Q: The target is a Nudix hydrolase domain-containing protein from Eubacteriales: MGYILDLRKTLGSRPFIMAGAGVLLINEKNEILLGKRTDNGCWDYPAGSMELGESFEECARREVLEETGLLCGKLEFFMDLSGKDTLYKYPNGDQVYLAVILYICRDFSGDMKVQENEVITQKFFALDALPENSDPLGLGLLEKVREHIKNKH

The starting design is an 80-residue minibinder: MRKYYKDLSEKVKDKKVLRFARALLRLLKRFEENGEDVDLVYKDMQLNLRIFARRNPAFGKYDVKIIRKGNNIHIELKEK

Structure prediction before any mutation:
Amino acid sequence: MGYILDLRKTLGSRPFIMAGAGVLLINEKNEILLGKRTDNGCWDYPAGSMELGESFEECARREVLEETGLLCGKLEFFMDLSGKDTLYKYPNGDQVYLAVILYICRDFSGDMKVQENEVITQKFFALDALPENSDPLGLGLLEKVREHIKNKH
Amino acid sequence: MRKYYKDLSEKVKDKKVLRFARALLRLLKRFEENGEDVDLVYKDMQLNLRIFARRNPAFGKYDVKIIRKGNNIHIELKEK
């Protein structure tokens, strides 16, 4: 039984702060890897909650490996995501505020393999042609990635 | 890269472990191509190894070492 599930037994559906990490995987064509999630149908980057004893970087690398089958090389810090605008309500009524670190990774390797119980399919998208259902929090995160890449050339 | 692929195939029968080892070798090749900081590459390789081993119990059948000598890094893998 995972740490978050154990915590929910005590808290019920009340909100808490979920620490986590995610990775924006960008290929040589400046395309981003997104997976279509089974639970909500959104296109999203690999990310998830930290396990007890994990650093942010360990969490990020683990989530990429689990969701995509890929290994990350160098992780570049991109931004933190926290605060009042990060409230997410799951379909079952559970609520979290996020406290996550997002990395950019350009050096990754492996044979891509979806995590079948969490991801339907994976695809690289041009940053100027993102899929419609790809901003689940409404915060424009992938637009910020696009601007970041443009400003760096 | 070809040398390391052949060596790993002869030592590793588990397909998931073999795919991991090949992915790790491809990351090392990108180090050479990009001129990455060897200290950071070594750290990243060690983290990837630790994470994979923790998530894949079959990995415990192998001795895996990431070895650094100066600016060179290579992987040694052997079934226990």

How does it sit?

A: Every structure and outcome here is a computed prediction, with nothing measured experimentally. The binder's helix 2 lays Phe20, Ala23, Leu24 and Leu27 against the target's loop residue Leu71. Helix 3 faces a charged target helix bearing Glu57, Glu58, Arg61 and Arg62. This design is the first reference, meaning the best so far.

Q: What does A23I/R30K/D44W/R55Y do?

A: It comes out far behind in the prediction, with no reliable pose. Binder residues 30, 44 and 55 previously formed salt bridges, and Ala23 lay against target Leu71. Lost charges or added bulk could be responsible.

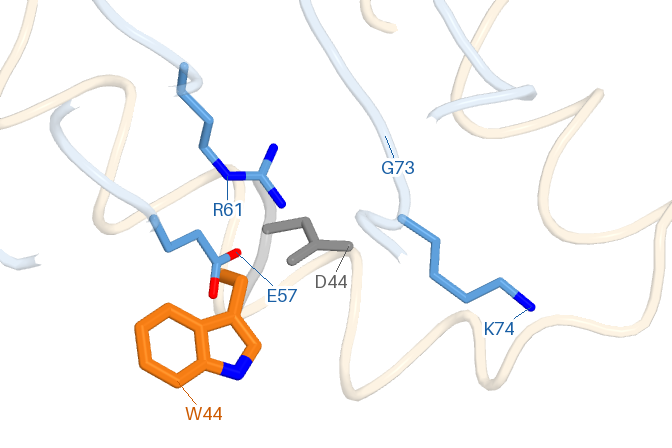
D44W overlaid on the earlier pose near target Glu57 and Arg61, with the old side chain gray, the new orange and target residues blue. These views use one predicted model apiece and draw its polar contacts as dashes; the text goes by what most predictions agree on, which may be fewer bonds.

Q: And D44I alone?

A: It is predicted to improve binding and becomes the reference. In helix 3, Asp44 paired with target Arg61 but sat near the like-charged Glu57. Isoleucine packs against target Arg61, Gly73 and Lys74, suggesting that nonpolar contact and relief from repulsion outweigh the salt bridge.

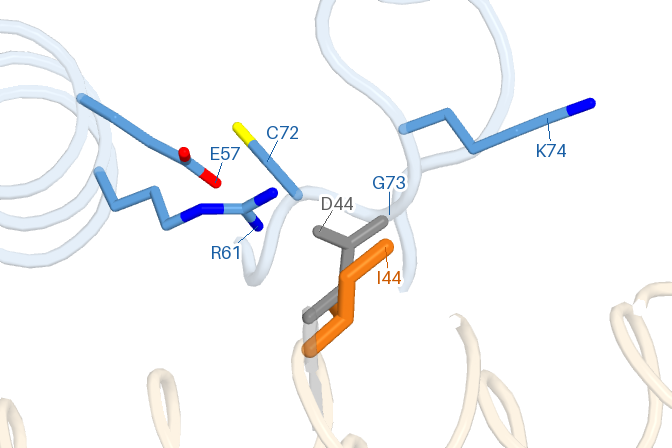
D44I beside target Arg61, Gly73 and Lys74.

Q: What about F31M/E32R, in helix 2?

A: A predicted gain, and both substitutions are kept. Phe31 touched target Gly73 and Lys74, whereas methionine touches only Gly73. Position 32 has no lasting contact either way. Binder Leu27 adds contact with target Asp107, but the cause of the gain is unclear.

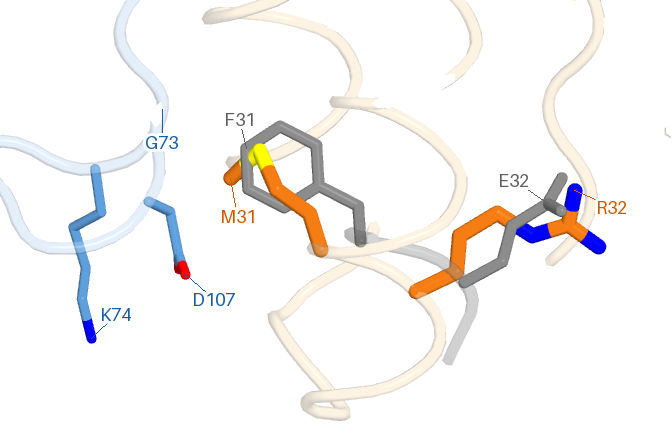
F31M/E32R near target Gly73, Lys74 and Asp107.

Q: How does F20Y/L24F/M31I/E36D fare?

A: It falls far behind in the prediction, and its placement is uncertain. Two binder side chains on target Leu71 grow, the one on Gly73 becomes branched, and the acid paired with Lys74 shortens. Any of these might spoil the fit.

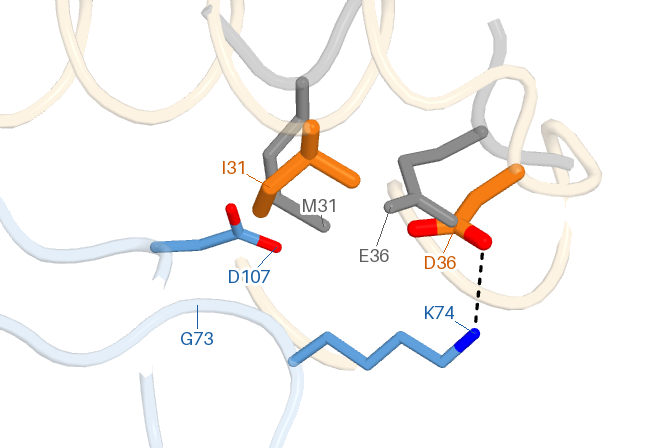
M31I and E36D near target Gly73, Lys74 and Asp107.

Q: What happens with I44Q?

A: A large predicted loss. Glutamine hydrogen-bonds to target Glu57 and Arg61 but gives up isoleucine's packing, and binder Lys43 loses its salt bridge to Glu57. As with aspartate, polar bonds seem a poor replacement for nonpolar contact here.

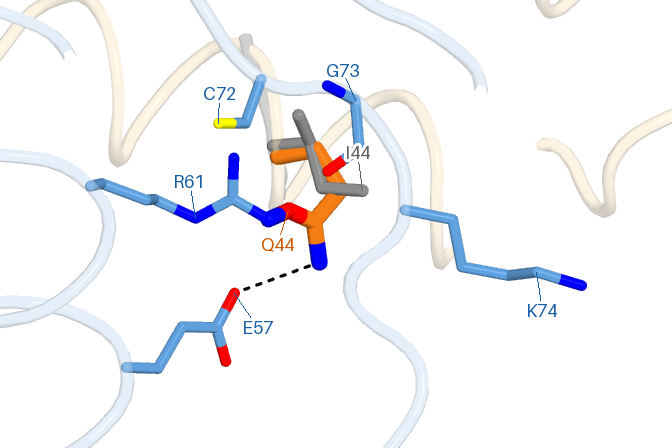
I44Q among target Glu57, Arg61, Gly73 and Lys74.

Q: And D37E/I51V?

A: The pair is predicted to impair binding. Loop position 37 stays clear of the target. In helix 3, the smaller Val51 keeps isoleucine's contacts with target Arg61 and Arg62 and adds Glu58. Binder Lys43 loses its bridge to target Glu57, which may contribute.

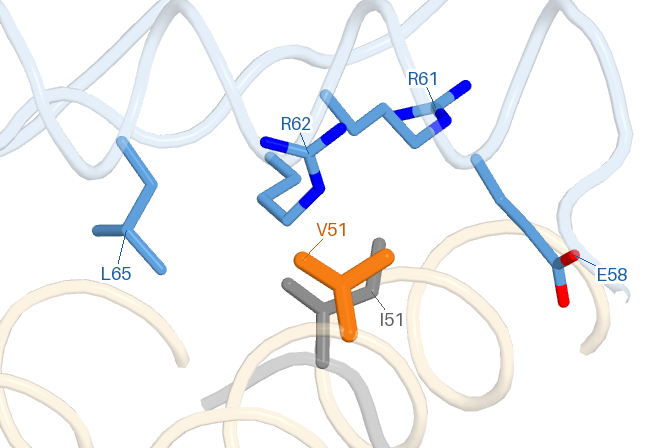
I51V near target Glu58, Arg61 and Arg62.

Q: What comes of R26Y/L27Q/F52I/R55Y?

A: It comes out far behind in the prediction. Gln27 trades leucine's broad packing for a hydrogen bond to target Ser109, which Tyr26 also touches. Binder position 52 moves from target Leu65 to Leu71, and Tyr55 replaces salt bridges to target Glu51 and Glu66 with a hydrogen bond to Glu54. The blame cannot be apportioned.

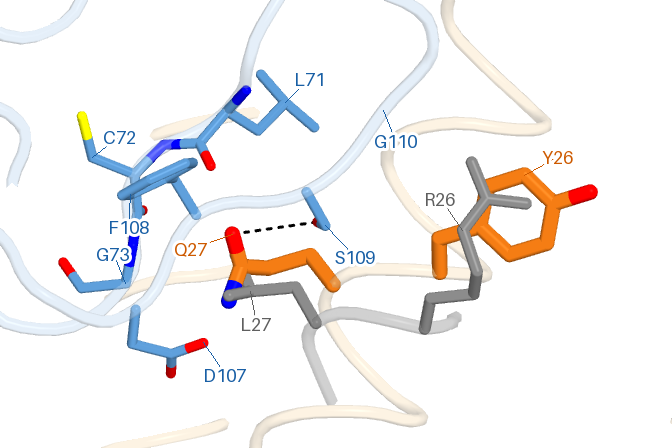
L27Q and R26Y near target Leu71 and Ser109.

Q: How about L27A/N34Y?

A: The predicted loss is large. Leu27 spanned target Leu71, Cys72, Gly73, Asp107 and Ser109, while alanine makes only a backbone hydrogen bond to Ser109. Tyr34 rests on target Asp107 without asparagine's hydrogen bond. An underfilled interface is plausible, though both substitutions could matter.

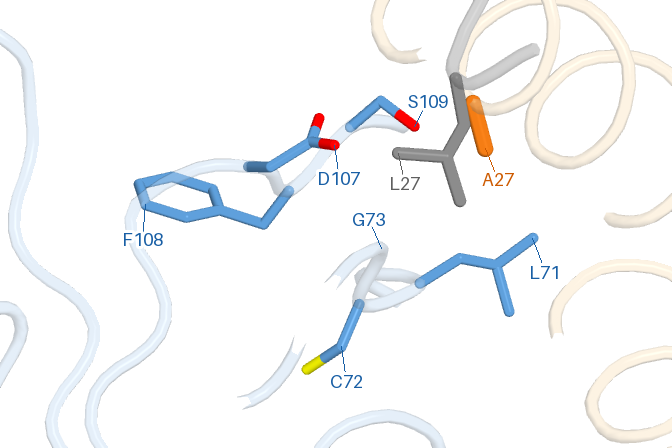
L27A facing target Leu71, Gly73 and Ser109.

Q: What does L47E do?

A: Predicted binding is about level, so the reference stays. In helix 3, Leu47 lay against target Glu57 and Arg61. Glutamate forms a salt bridge with Arg61 but sits near Glu57, so attraction and repulsion may cancel.

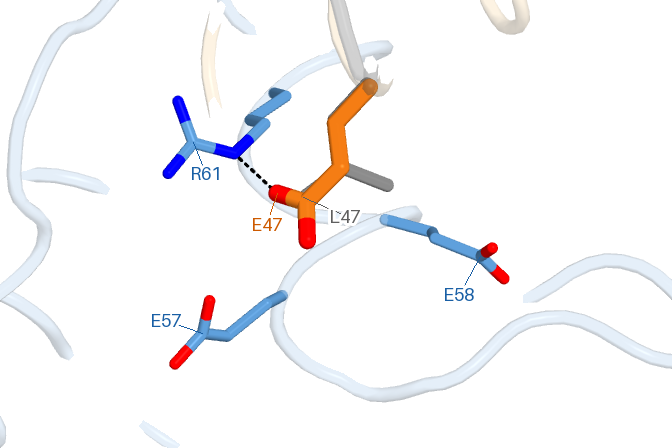
L47E beside target Glu57 and Arg61.

Q: And R26Q/E36Y/L47E/I51V?

A: This comes out ahead in the prediction, and all four carry forward. Arg26 only grazed the target, whereas glutamine hydrogen-bonds to Gly110's backbone. Loop residue Tyr36 exchanges a salt bridge with target Lys74 for packing on Lys74 and Asp107, plus a hydrogen bond to Asp107. Glu47 and Val51 repeat their earlier contacts. Neither brought a gain before, which points toward positions 26 and 36 without isolating either.

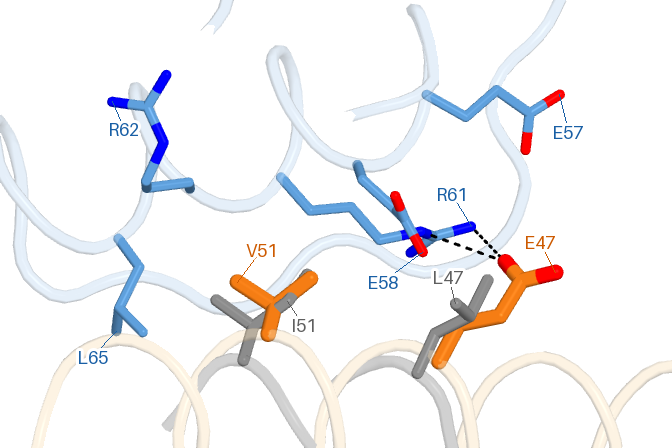
I51V and L47E along target Glu57, Glu58, Arg61 and Arg62.

Q: What about R22K/K43R?

A: The prediction is essentially unchanged, and the reference stands. Both substitutions keep a positive charge, and neither binder position now holds a steady contact, before or after.

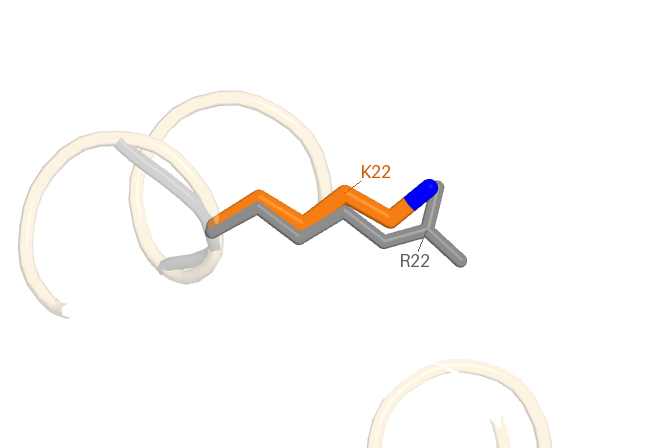
R22K, with no target residue close enough to draw.

Q: How does L27V/Y36W/N48H/R55M fare?

A: It is predicted to impair binding greatly. Val27 no longer reaches target Cys72 or Gly73, Trp36 stops packing on Asp107, and Met55 cannot form arginine's salt bridge to Glu66. His48 keeps asparagine's contacts and adds target Arg61. Binder Arg30 and Asn34 also lose their bonds to Asp107, so the damage may be spread out.

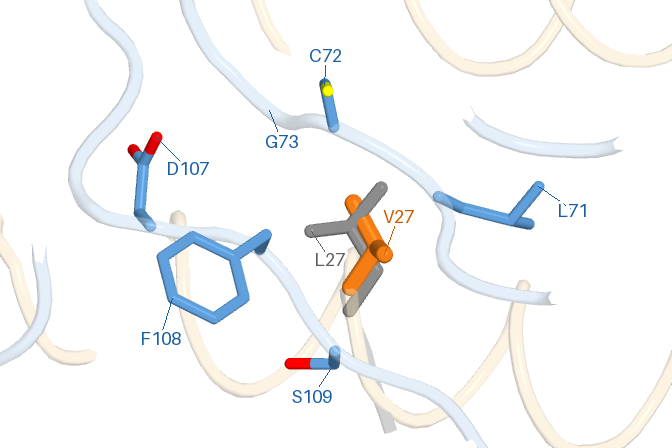
L27V near target Leu71, Cys72 and Gly73.

Q: And A23V/I44M?

A: A predicted loss. Val23 adds packing on target Ser109 and Gly110 but loses alanine's backbone hydrogen bond to Ser109. Met44 keeps target Gly73 but drops Lys74, and binder Phe52 leaves target Leu65. The new shapes may shift the helices.

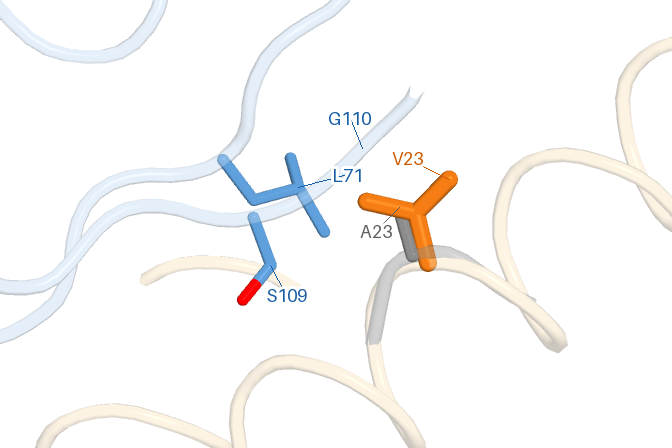
A23V near target Leu71, Ser109 and Gly110.

Q: What happens with L27V/R55K?

A: It trails in the prediction. Valine again misses target Cys72 and Gly73, and the backbone bonds from binder positions 23 and 27 to Ser109 vanish. Lys55 pairs with target Glu51 instead of Glu66. Leucine's longer reach may matter, though the lysine could share the blame.

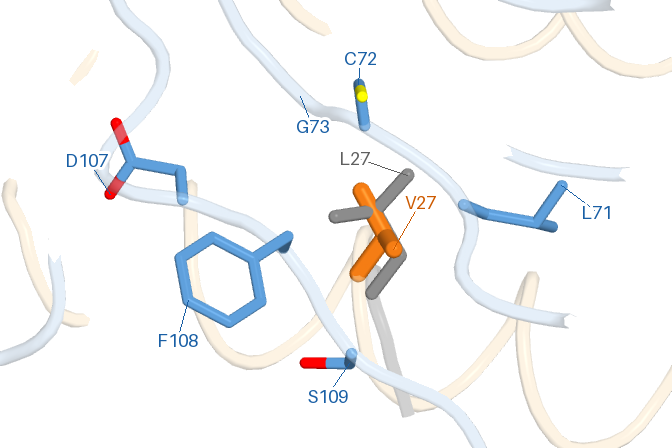
L27V facing target Leu71, Gly73 and Ser109.

Q: What does A21L do?

A: It makes no clear predicted difference and is not kept. Neither side chain at this helix 2 position engages the target, so the extra bulk probably has nothing to grip.

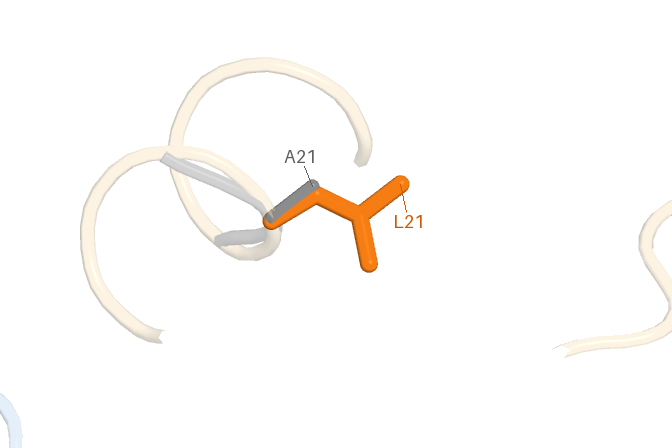
A21L, with no target residue within drawing range.

Q: How about E47R/N48K?

A: It lands far behind in the prediction, without a dependable pose. Glu47 paired with target Arg61, while Asn48 touched Leu71 and hydrogen-bonded to Cys72's backbone. Two new positive charges near Arg61 may be repelled.

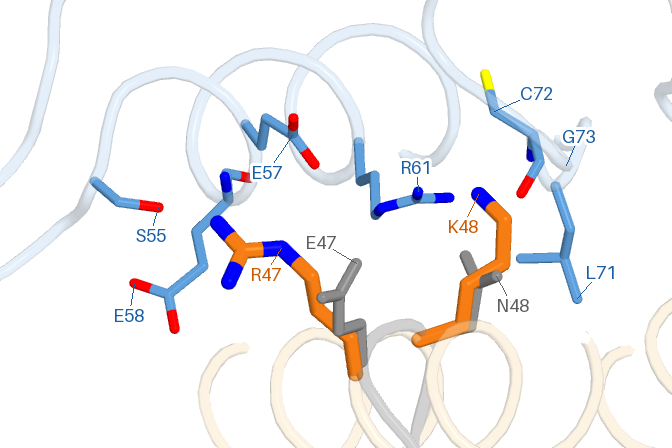
E47R/N48K overlaid on the earlier pose near target Arg61, Leu71 and Cys72.

Q: And L40W?

A: It is predicted to impair binding. In helix 3, Leu40 only brushed target Lys74, and tryptophan packs against it. No steady contact is lost, so the contacts leave this result unexplained.

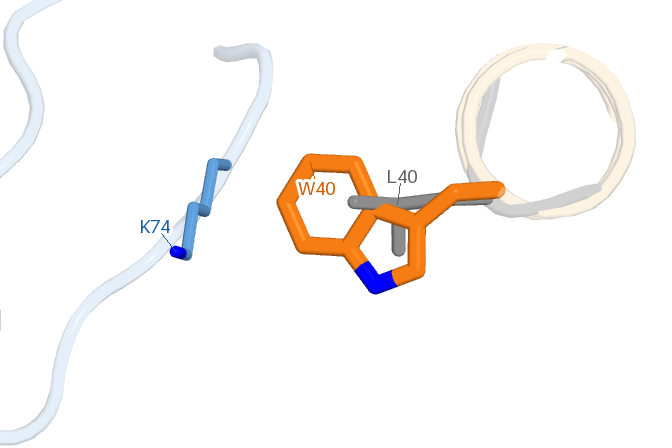
L40W beside target Lys74.

Q: What comes of N48F?

A: A large predicted loss, with no trustworthy placement. Phenylalanine cannot make asparagine's side-chain hydrogen bond to the backbone of target Cys72, and its ring may crowd Leu71.

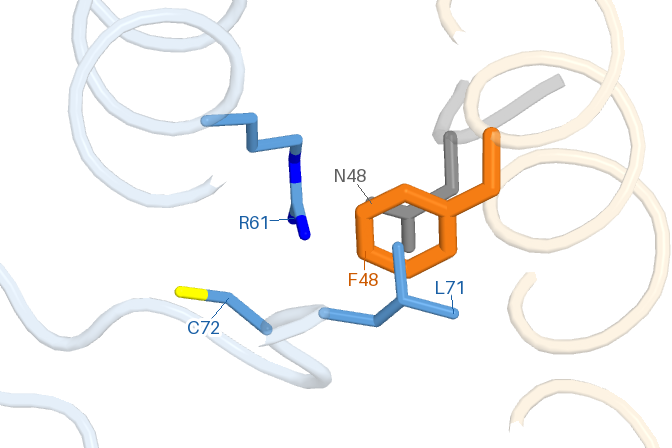
N48F near target Arg61, Leu71 and Cys72.

Q: Which design is best overall?

A: The one carrying R26Q/F31M/E32R/E36Y/D44I/L47E/I51V comes out far ahead of the start, with a confidently predicted interface: MRKYYKDLSEKVKDKKVLRFARALLQLLKRMRENGYDVDLVYKIMQENLRVFARRNPAFGKYDVKIIRKGNNIHIELKEK

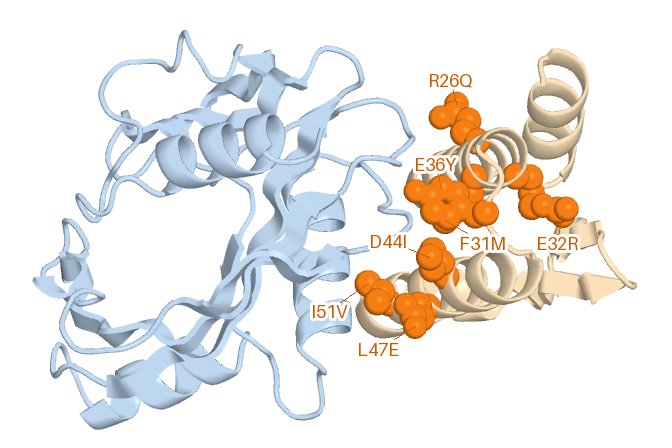
The final complex, with the target pale blue, the binder pale orange and substituted side chains as orange spheres.

Q: What does this target want from a binder?

A: The predictions favor nonpolar cover for the target's Leu71–Lys74 loop, from binder Phe20, Ala23, Leu24, Leu27, Met31 and Ile44. The clearest single-substitution evidence supports isoleucine at 44 and a compact hydrogen-bond donor, asparagine, at 48.

Around that core, the favored design meets target Asp107 with Arg30, Asn34 and Tyr36, and Gly110's backbone with Gln26. Binder Val51 and Phe52 pack on the target helix, while Glu47, Arg54 and Arg55 pair with its Arg61, Glu58 and Glu66, respectively. Leucine serves about equally at 47.

The predictions disfavor polar residues at 44, phenylalanine at 48 and tryptophan at 40. Shrinking Leu27, replacing Arg55 and adding positive charge at 47 and 48 also look risky, though these appear only alongside other substitutions.